Reading mutations in a minibinder against a YbaB/EbfC family protein

The target, a nucleoid-associated protein of the YbaB/EbfC family from Pseudonocardiaceae, has this sequence: MTDQPSLGELAARAERLDQARLALKRDLAERVVLGRDDSGLVEIGVDHTGKVVEVAVNAALVGRVDPKVLANAILRAADEAQRKARELVAERRSYYLGTQ

The starting binder, 66 residues long, is: MEFSESAAELFQRLLEEAGDDPEELGAIAWDFARALTPNAARHSRYRVERDGDWVRLRFEDDEEEQ

Here is the predicted structure of the unmutated complex.
């Protein structure tokens, strides 16, 4: 009497999917995505959830600009970092879990 | 929306009051960036470093770094 190879194949497929989800989670957990303003005043790093984990200011420049300019630079750097993080997550998810 | 505009005005005033002190400007930029990104509203600590011309603030998850 023979075992059912299709049942074993289903179990193996489920296991591969689980491993792919774990690999995705591990990959994303270490990523930091950087966004910058147009003038090189500010750099902001976010993790894959969008949490800010790094902020850098150019000490040679930031004291010389109008505070309004600096506030806008922070806005633009944060927006770029967040957009790029969403794009990264989508791409890495497709890589591990998608067929395309 | 209204919160974002009010927060932006507050942080602009804080930047004005900091003058040209890069570490204070960096600390304000940190708070501003986190206020703009609600999923980053978690309580946080950071370490300050100089990297050439840059003042970098990096998240520290907790106190047990060695």

The site combines a strand edge, target V53 to V57, with a largely hydrophobic helix face that includes target L70, A71, I74 and L75. The binder's second strand pairs with the edge, while its first two helices cover the neighboring side chains.

All structures and changes in binding described here are predictions, not measurements. Each variant is built on the template, the best design so far, and compared with it. Target residues are labeled as such, and all others belong to the binder.

Scoring of Q12E, W30F and F59R places the first variant below the template in predicted binding. Position 12, in the first helix, moves from target K68 to A71. F30 touches the same stretch as the tryptophan, target V52 to V55, though with a smaller ring. R59 keeps its backbone bond to target V53, but puts a positive charge beside target K51, where phenylalanine used to rest. Either repulsion or reduced burial could contribute.

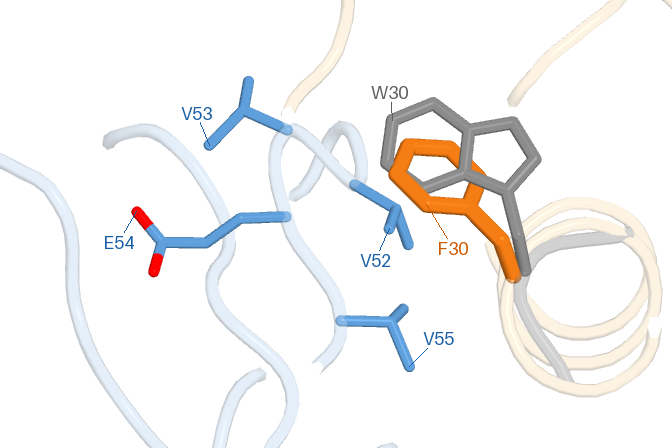
W30F beside target V52 to V55, with the old side chain in gray, the new one in orange and target residues in blue. Dashes in these pictures mark polar contacts in a single prediction; the discussion ignores those that don't recur across predictions.

Probably, E16F, F32W and W54S leave the binder holding the target far less tightly. No reliable complex emerges, so only the old contacts can guide us. E16 lies against target P67, F32 covers target A71, I74 and L75, and W54 spreads across target L41, V42 and A56 to N58. Serine cannot replace that broad surface, and tryptophan may crowd position 32.

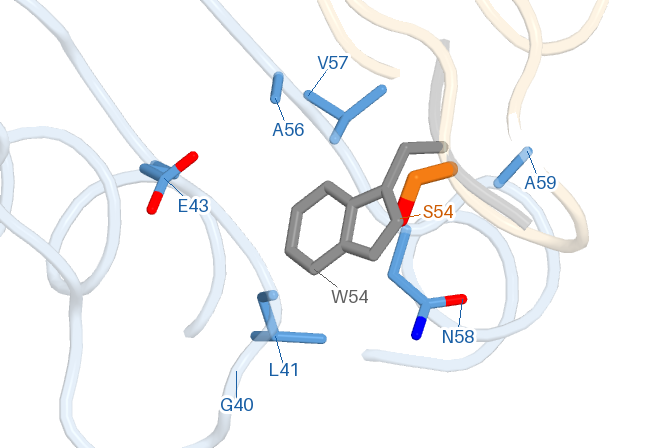
W54S with target G40, L41, E43 and A56 to A59.

In the P22F, W30M and D53V variant, predicted recognition of the target is much poorer, again without a dependable binding position. In the template, P22 touches target A59, and the loop residue D53 forms a backbone bond to that same residue. Disturbing both while removing the large W30 ring may be too much at once.

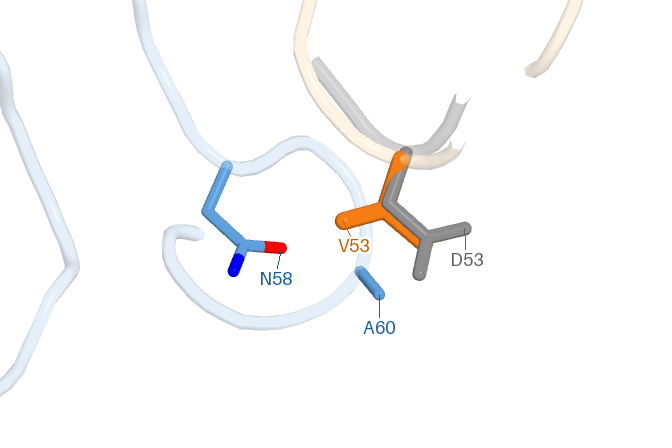
D53V beside target N58 and A60.

When A29R, L57I and F59R are introduced, predicted binding declines sharply, and the binder cannot be placed with confidence. L57 and F59 normally pair with target V55 and V53. A29, in the second helix, sits against target I74, so a plausible culprit is the long, charged arginine forced into a hydrophobic space that holds only a methyl group.

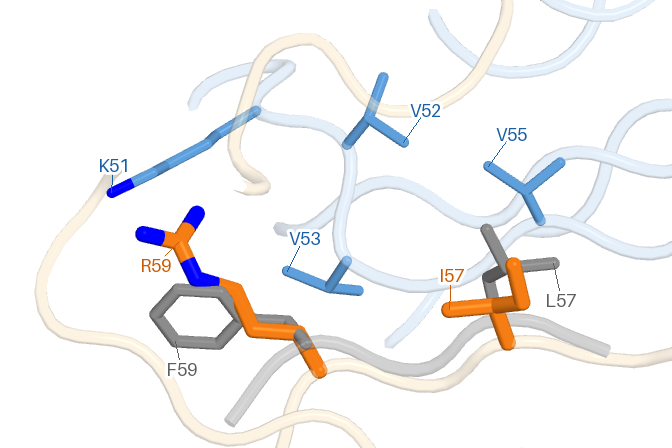
F59R and L57I with target K51, V52, V53 and V55.

The computed outcome for W30F, F32V and D53N is strongly negative for binding. N53 preserves the aspartate's contacts, but F30 loses target V52 and V53, and V32 no longer reaches the target helix steadily. F11 picks up target A71 and I74, evidently without making up the difference. Shrinking two aromatic residues probably leaves too little hydrophobic surface covered.

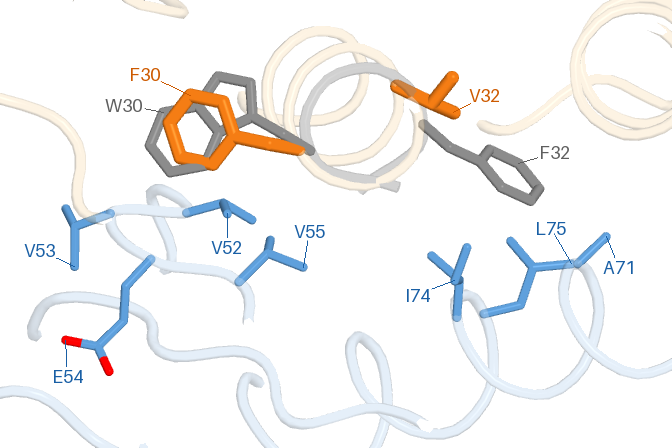
W30F and F32V with target V52 to V55, A71, I74 and L75.

A8R, F11L and F59R are flagged as a predicted affinity gain. Positions 8 and 11 previously had no steady contact. Now R8 hydrogen-bonds to target N72 and lies along target L75, while L11 fits against target A71, I74 and L75, taking over some of the surface F32 covered. R59 this time forms a salt bridge with target D47. Since F59R also appears in losing variants, its value may depend on its surroundings. All three mutations enter the template.

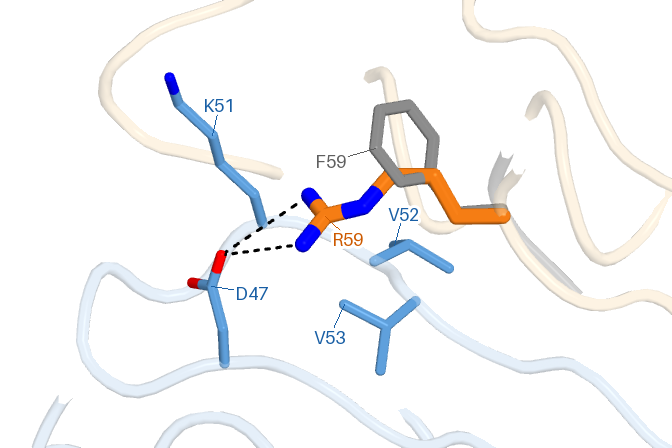
F59R with target D47 and K51 to V53.

Scoring of E16R, P38E and S44P puts predicted binding far below the new template. R16 stays on target P67, and E38 gains contact with target K51 and a hydrogen bond to the backbone of target V52. However, R59 loses its salt bridge and F32 leaves target L75. Position 44 has no steady contact either way, but moving a proline within this loop could reshape it.

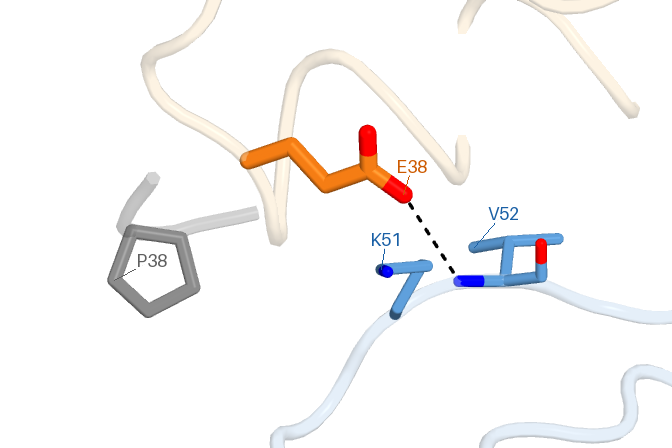
P38E near target K51 and V52, with the old binder superimposed on the new pose.

E16R, G26A and W30M probably leave the binder much more weakly attached. R16 again touches target P67, and the added methyl of A26 meets target V57. M30 keeps target E54 and V55 but gives up target V52 and V53, and the R59 salt bridge disappears. A flexible methionine seems a poor substitute for a broad ring, although crowding at position 26 is also possible.

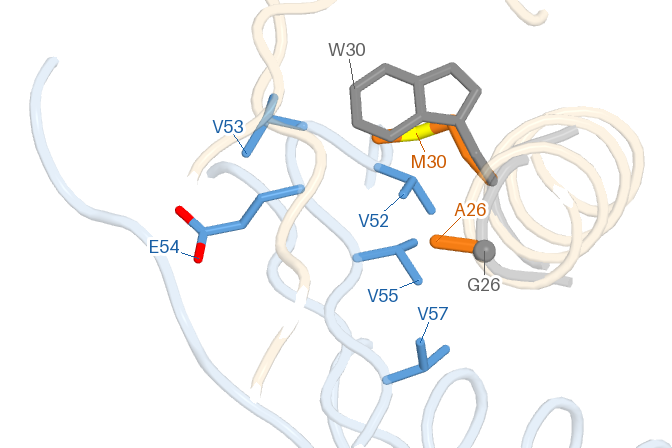
W30M and G26A with target V52 to V55 and V57.

With L15I, W30Y and L57I, modeled recognition of the target is poorer. I15 retains target L70 and A71 but exchanges target I74 for P67. Y30 loses target V53 and E54, while I57 maintains the backbone pairing. The pattern suggests that shape matters at positions 15 and 30, even among chemically similar side chains.

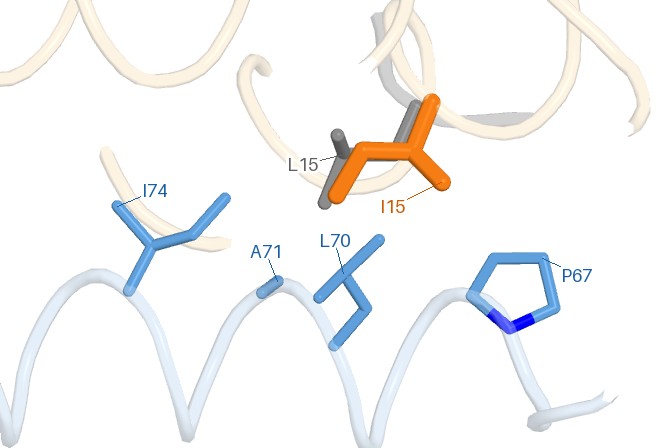
L15I with target P67, L70, A71 and I74.

When P22V, D53F and V55L go into the template, predicted binding holds steady. V22 adds contact with target V62, and L55 adds side-chain contact with target V57. F53 keeps the backbone bond to target A59, which does not need aspartate's charge. Extra hydrophobic contact brings no clear net benefit here, and the template stays unchanged.

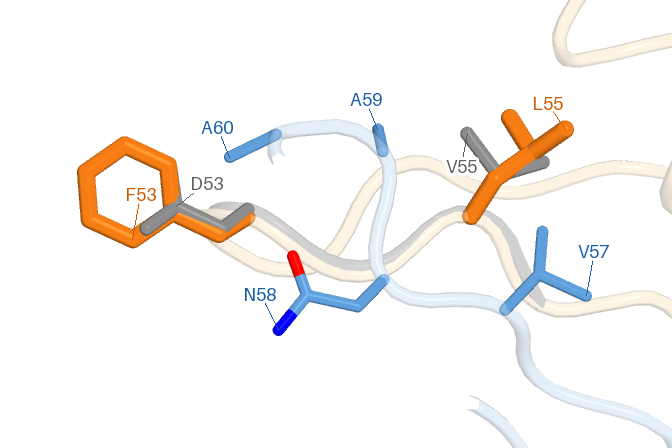
D53F and V55L with target V57 to A60.

For E16R, A33V and R34S, the computed outcome is positive for binding. In the second helix, alanine at 33 touched target I44, whereas valine reaches target V52 and A78, bridging strand and helix. R16 remains on target P67, and position 34 only grazes target V52 before and after. Better hydrophobic filling by V33 is the most visible explanation, though it is not tested alone. All three mutations are carried forward.

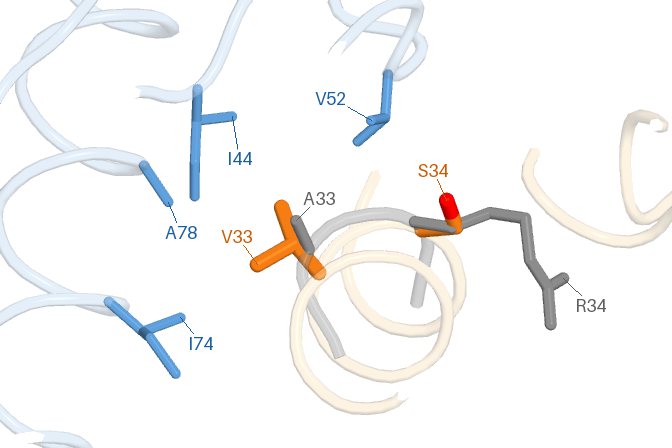
A33V and R34S with target I44, V52, I74 and A78.

L15M, T37Q and R56Y are flagged for a predicted loss of affinity. M15 keeps leucine's contacts and adds target P67, while position 37 remains peripheral. Y56 still lies against the target strand, but a neutral ring cannot reproduce arginine's salt bridges to target E43 and E54. Losing that charge pairing is the likeliest cost.

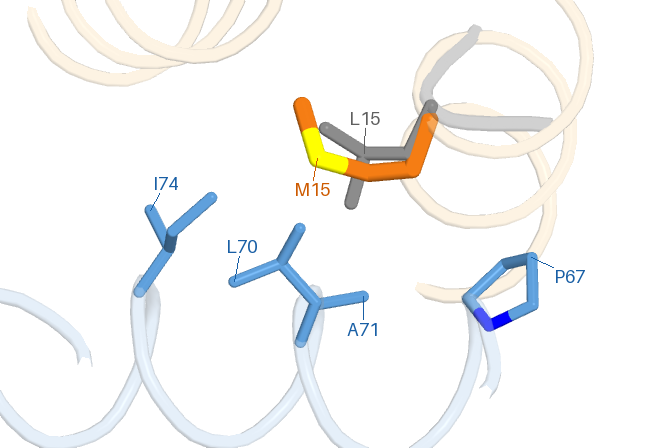
L15M with target P67, L70, A71 and I74.

Scoring of L25Y, A29H and T37S ranks the variant far beneath the template, with no trustworthy model of the complex. L25 ordinarily nestles against target V62 and L70, and A29 against target I74. Two bulkier, more polar rings probably do not fit this hydrophobic patch. T37 makes only glancing contact, so it is a weaker suspect.

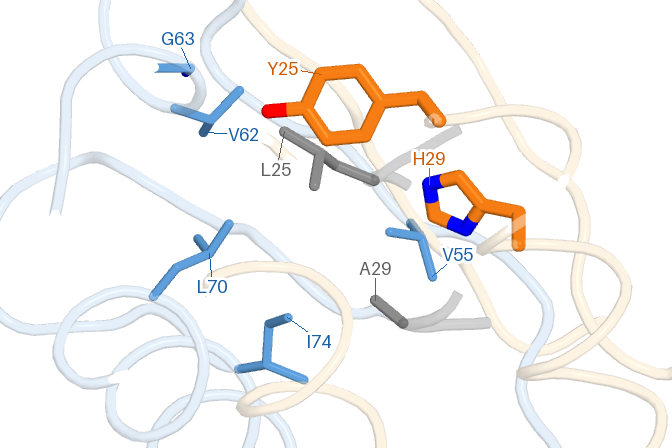
L25Y and A29H with target V55, V62, G63, L70 and I74, the variant superimposed on the earlier design's pose.

Probably, M1D, F3V and A29M loosen binding greatly. The binder's N-terminus loses a backbone hydrogen bond to target D79 and the contact of F3 with target L75. M29 reaches target V57 and L70 as well as I74, but the binder shifts, pulling R8 away from target N72 and L75. Methionine may act as a wedge, suggesting that even hydrophobic bulk is hard to accommodate here.

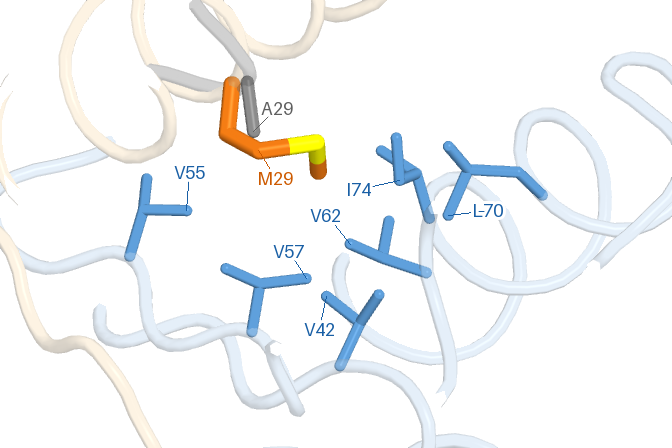
A29M with target V42, V55, V57, V62, L70 and I74, the old binder superimposed on the new pose.

In the W54Y, L57F and R58L variant, predicted recognition is essentially intact. Y54 gives up target L41 and V42, but keeps target A56 to N58 and hydrogen-bonds to the backbone of target G40. F57 adds side-chain contact with target V55, while L58 loses a salt bridge to target E54. These changes may offset one another, and the template is retained.

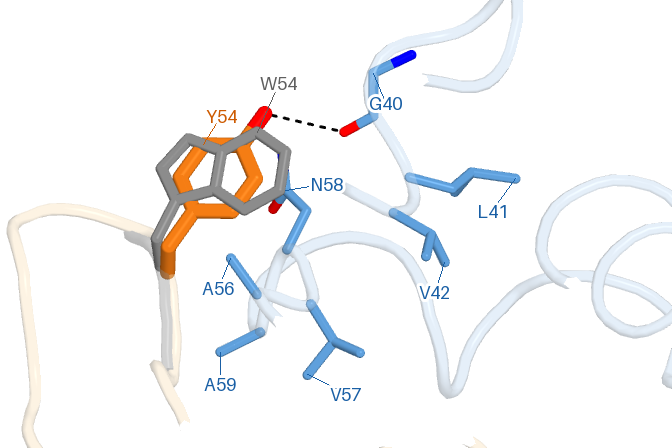
W54Y with target G40 to V42 and A56 to A59.

When L11Q, R56M and L57M are introduced, predicted binding declines. The polar Q11 leaves target A71, I74 and L75 for target P67 and K68, and R8 loses its hydrogen bond. M56 touches target A56 but forms no salt bridges, while M57 keeps its backbone bond. Both the hydrophobic fit and the charge pairing appear to suffer.

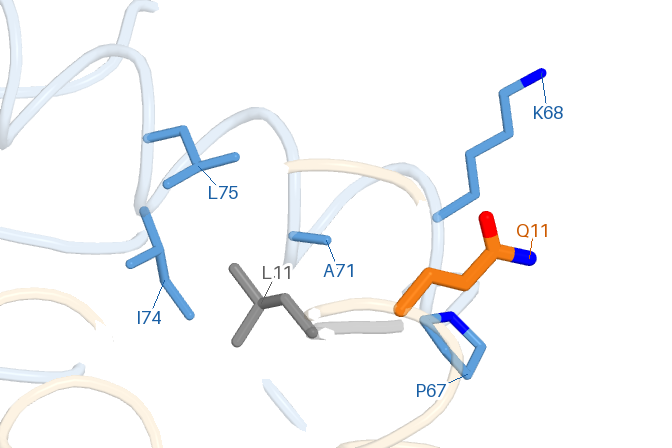
L11Q with target P67, K68, A71, I74 and L75.

The computed effect of F32E, R56K and L57A on binding is strongly negative. E32 replaces a ring lying against target L75 with a charge that finds no steady partner. K56, although positive, makes neither of arginine's salt bridges. A57 keeps the strand pairing, but the binder shifts and loses the hydrogen bonds of M1 and R8. Removing two large hydrophobic side chains may also unsettle its own fold.

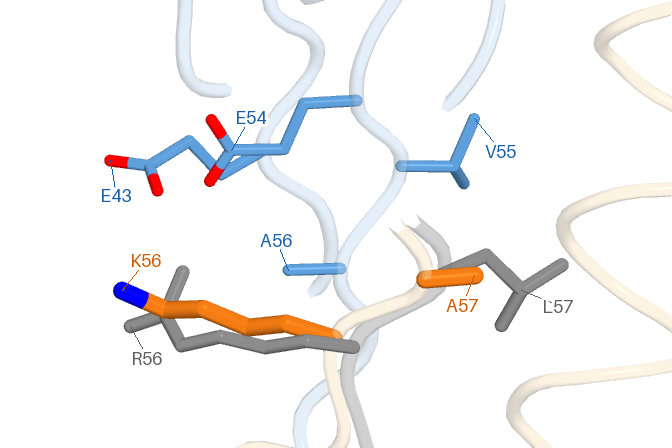
R56K and L57A with target E43 and E54 to A56.

The best design overall carries A8R, F11L, E16R, A33V, R34S and F59R. It is predicted to bind better than the start, with a confidently modeled interface, and its sequence is: MEFSESARELLQRLLREAGDDPEELGAIAWDFVSALTPNAARHSRYRVERDGDWVRLRREDDEEEQ

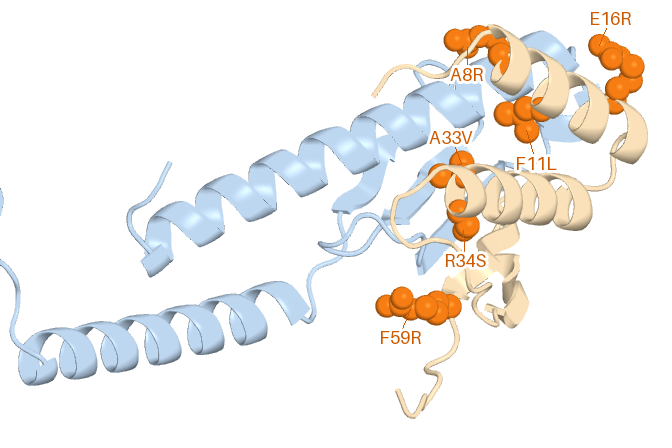
The final complex, with the target in pale blue, the binder in pale orange and side chains that differ from the start as orange spheres.

Because every variant combines mutations, what this target wants must be inferred from patterns. The predictions favor a strand whose backbone, at binder positions 53, 55, 57 and 59, pairs with target A59, V57, V55 and V53. Along it, they favor a large aromatic residue at 54 and arginine at 56, facing target E43 and E54. Some substitutions at 53, 55, 57 and 58 are tolerated, and R59 can reach target D47, though it also lies near the like charge of target K51.

In the binder's helices, the predictions favor leucines at 11, 15 and 25 and phenylalanine at 32 against the target's hydrophobic helical surface, with R8 reaching target N72. Tryptophan at 30 covers the target strand, valine at 33 fills in between target V52 and A78, and alanine at 29 leaves room for target I74. The changes to avoid, on these predictions, are enlarging position 29, shrinking the rings at 30 and 32, putting polar side chains into the hydrophobic patch, and giving up the salt bridges of R56.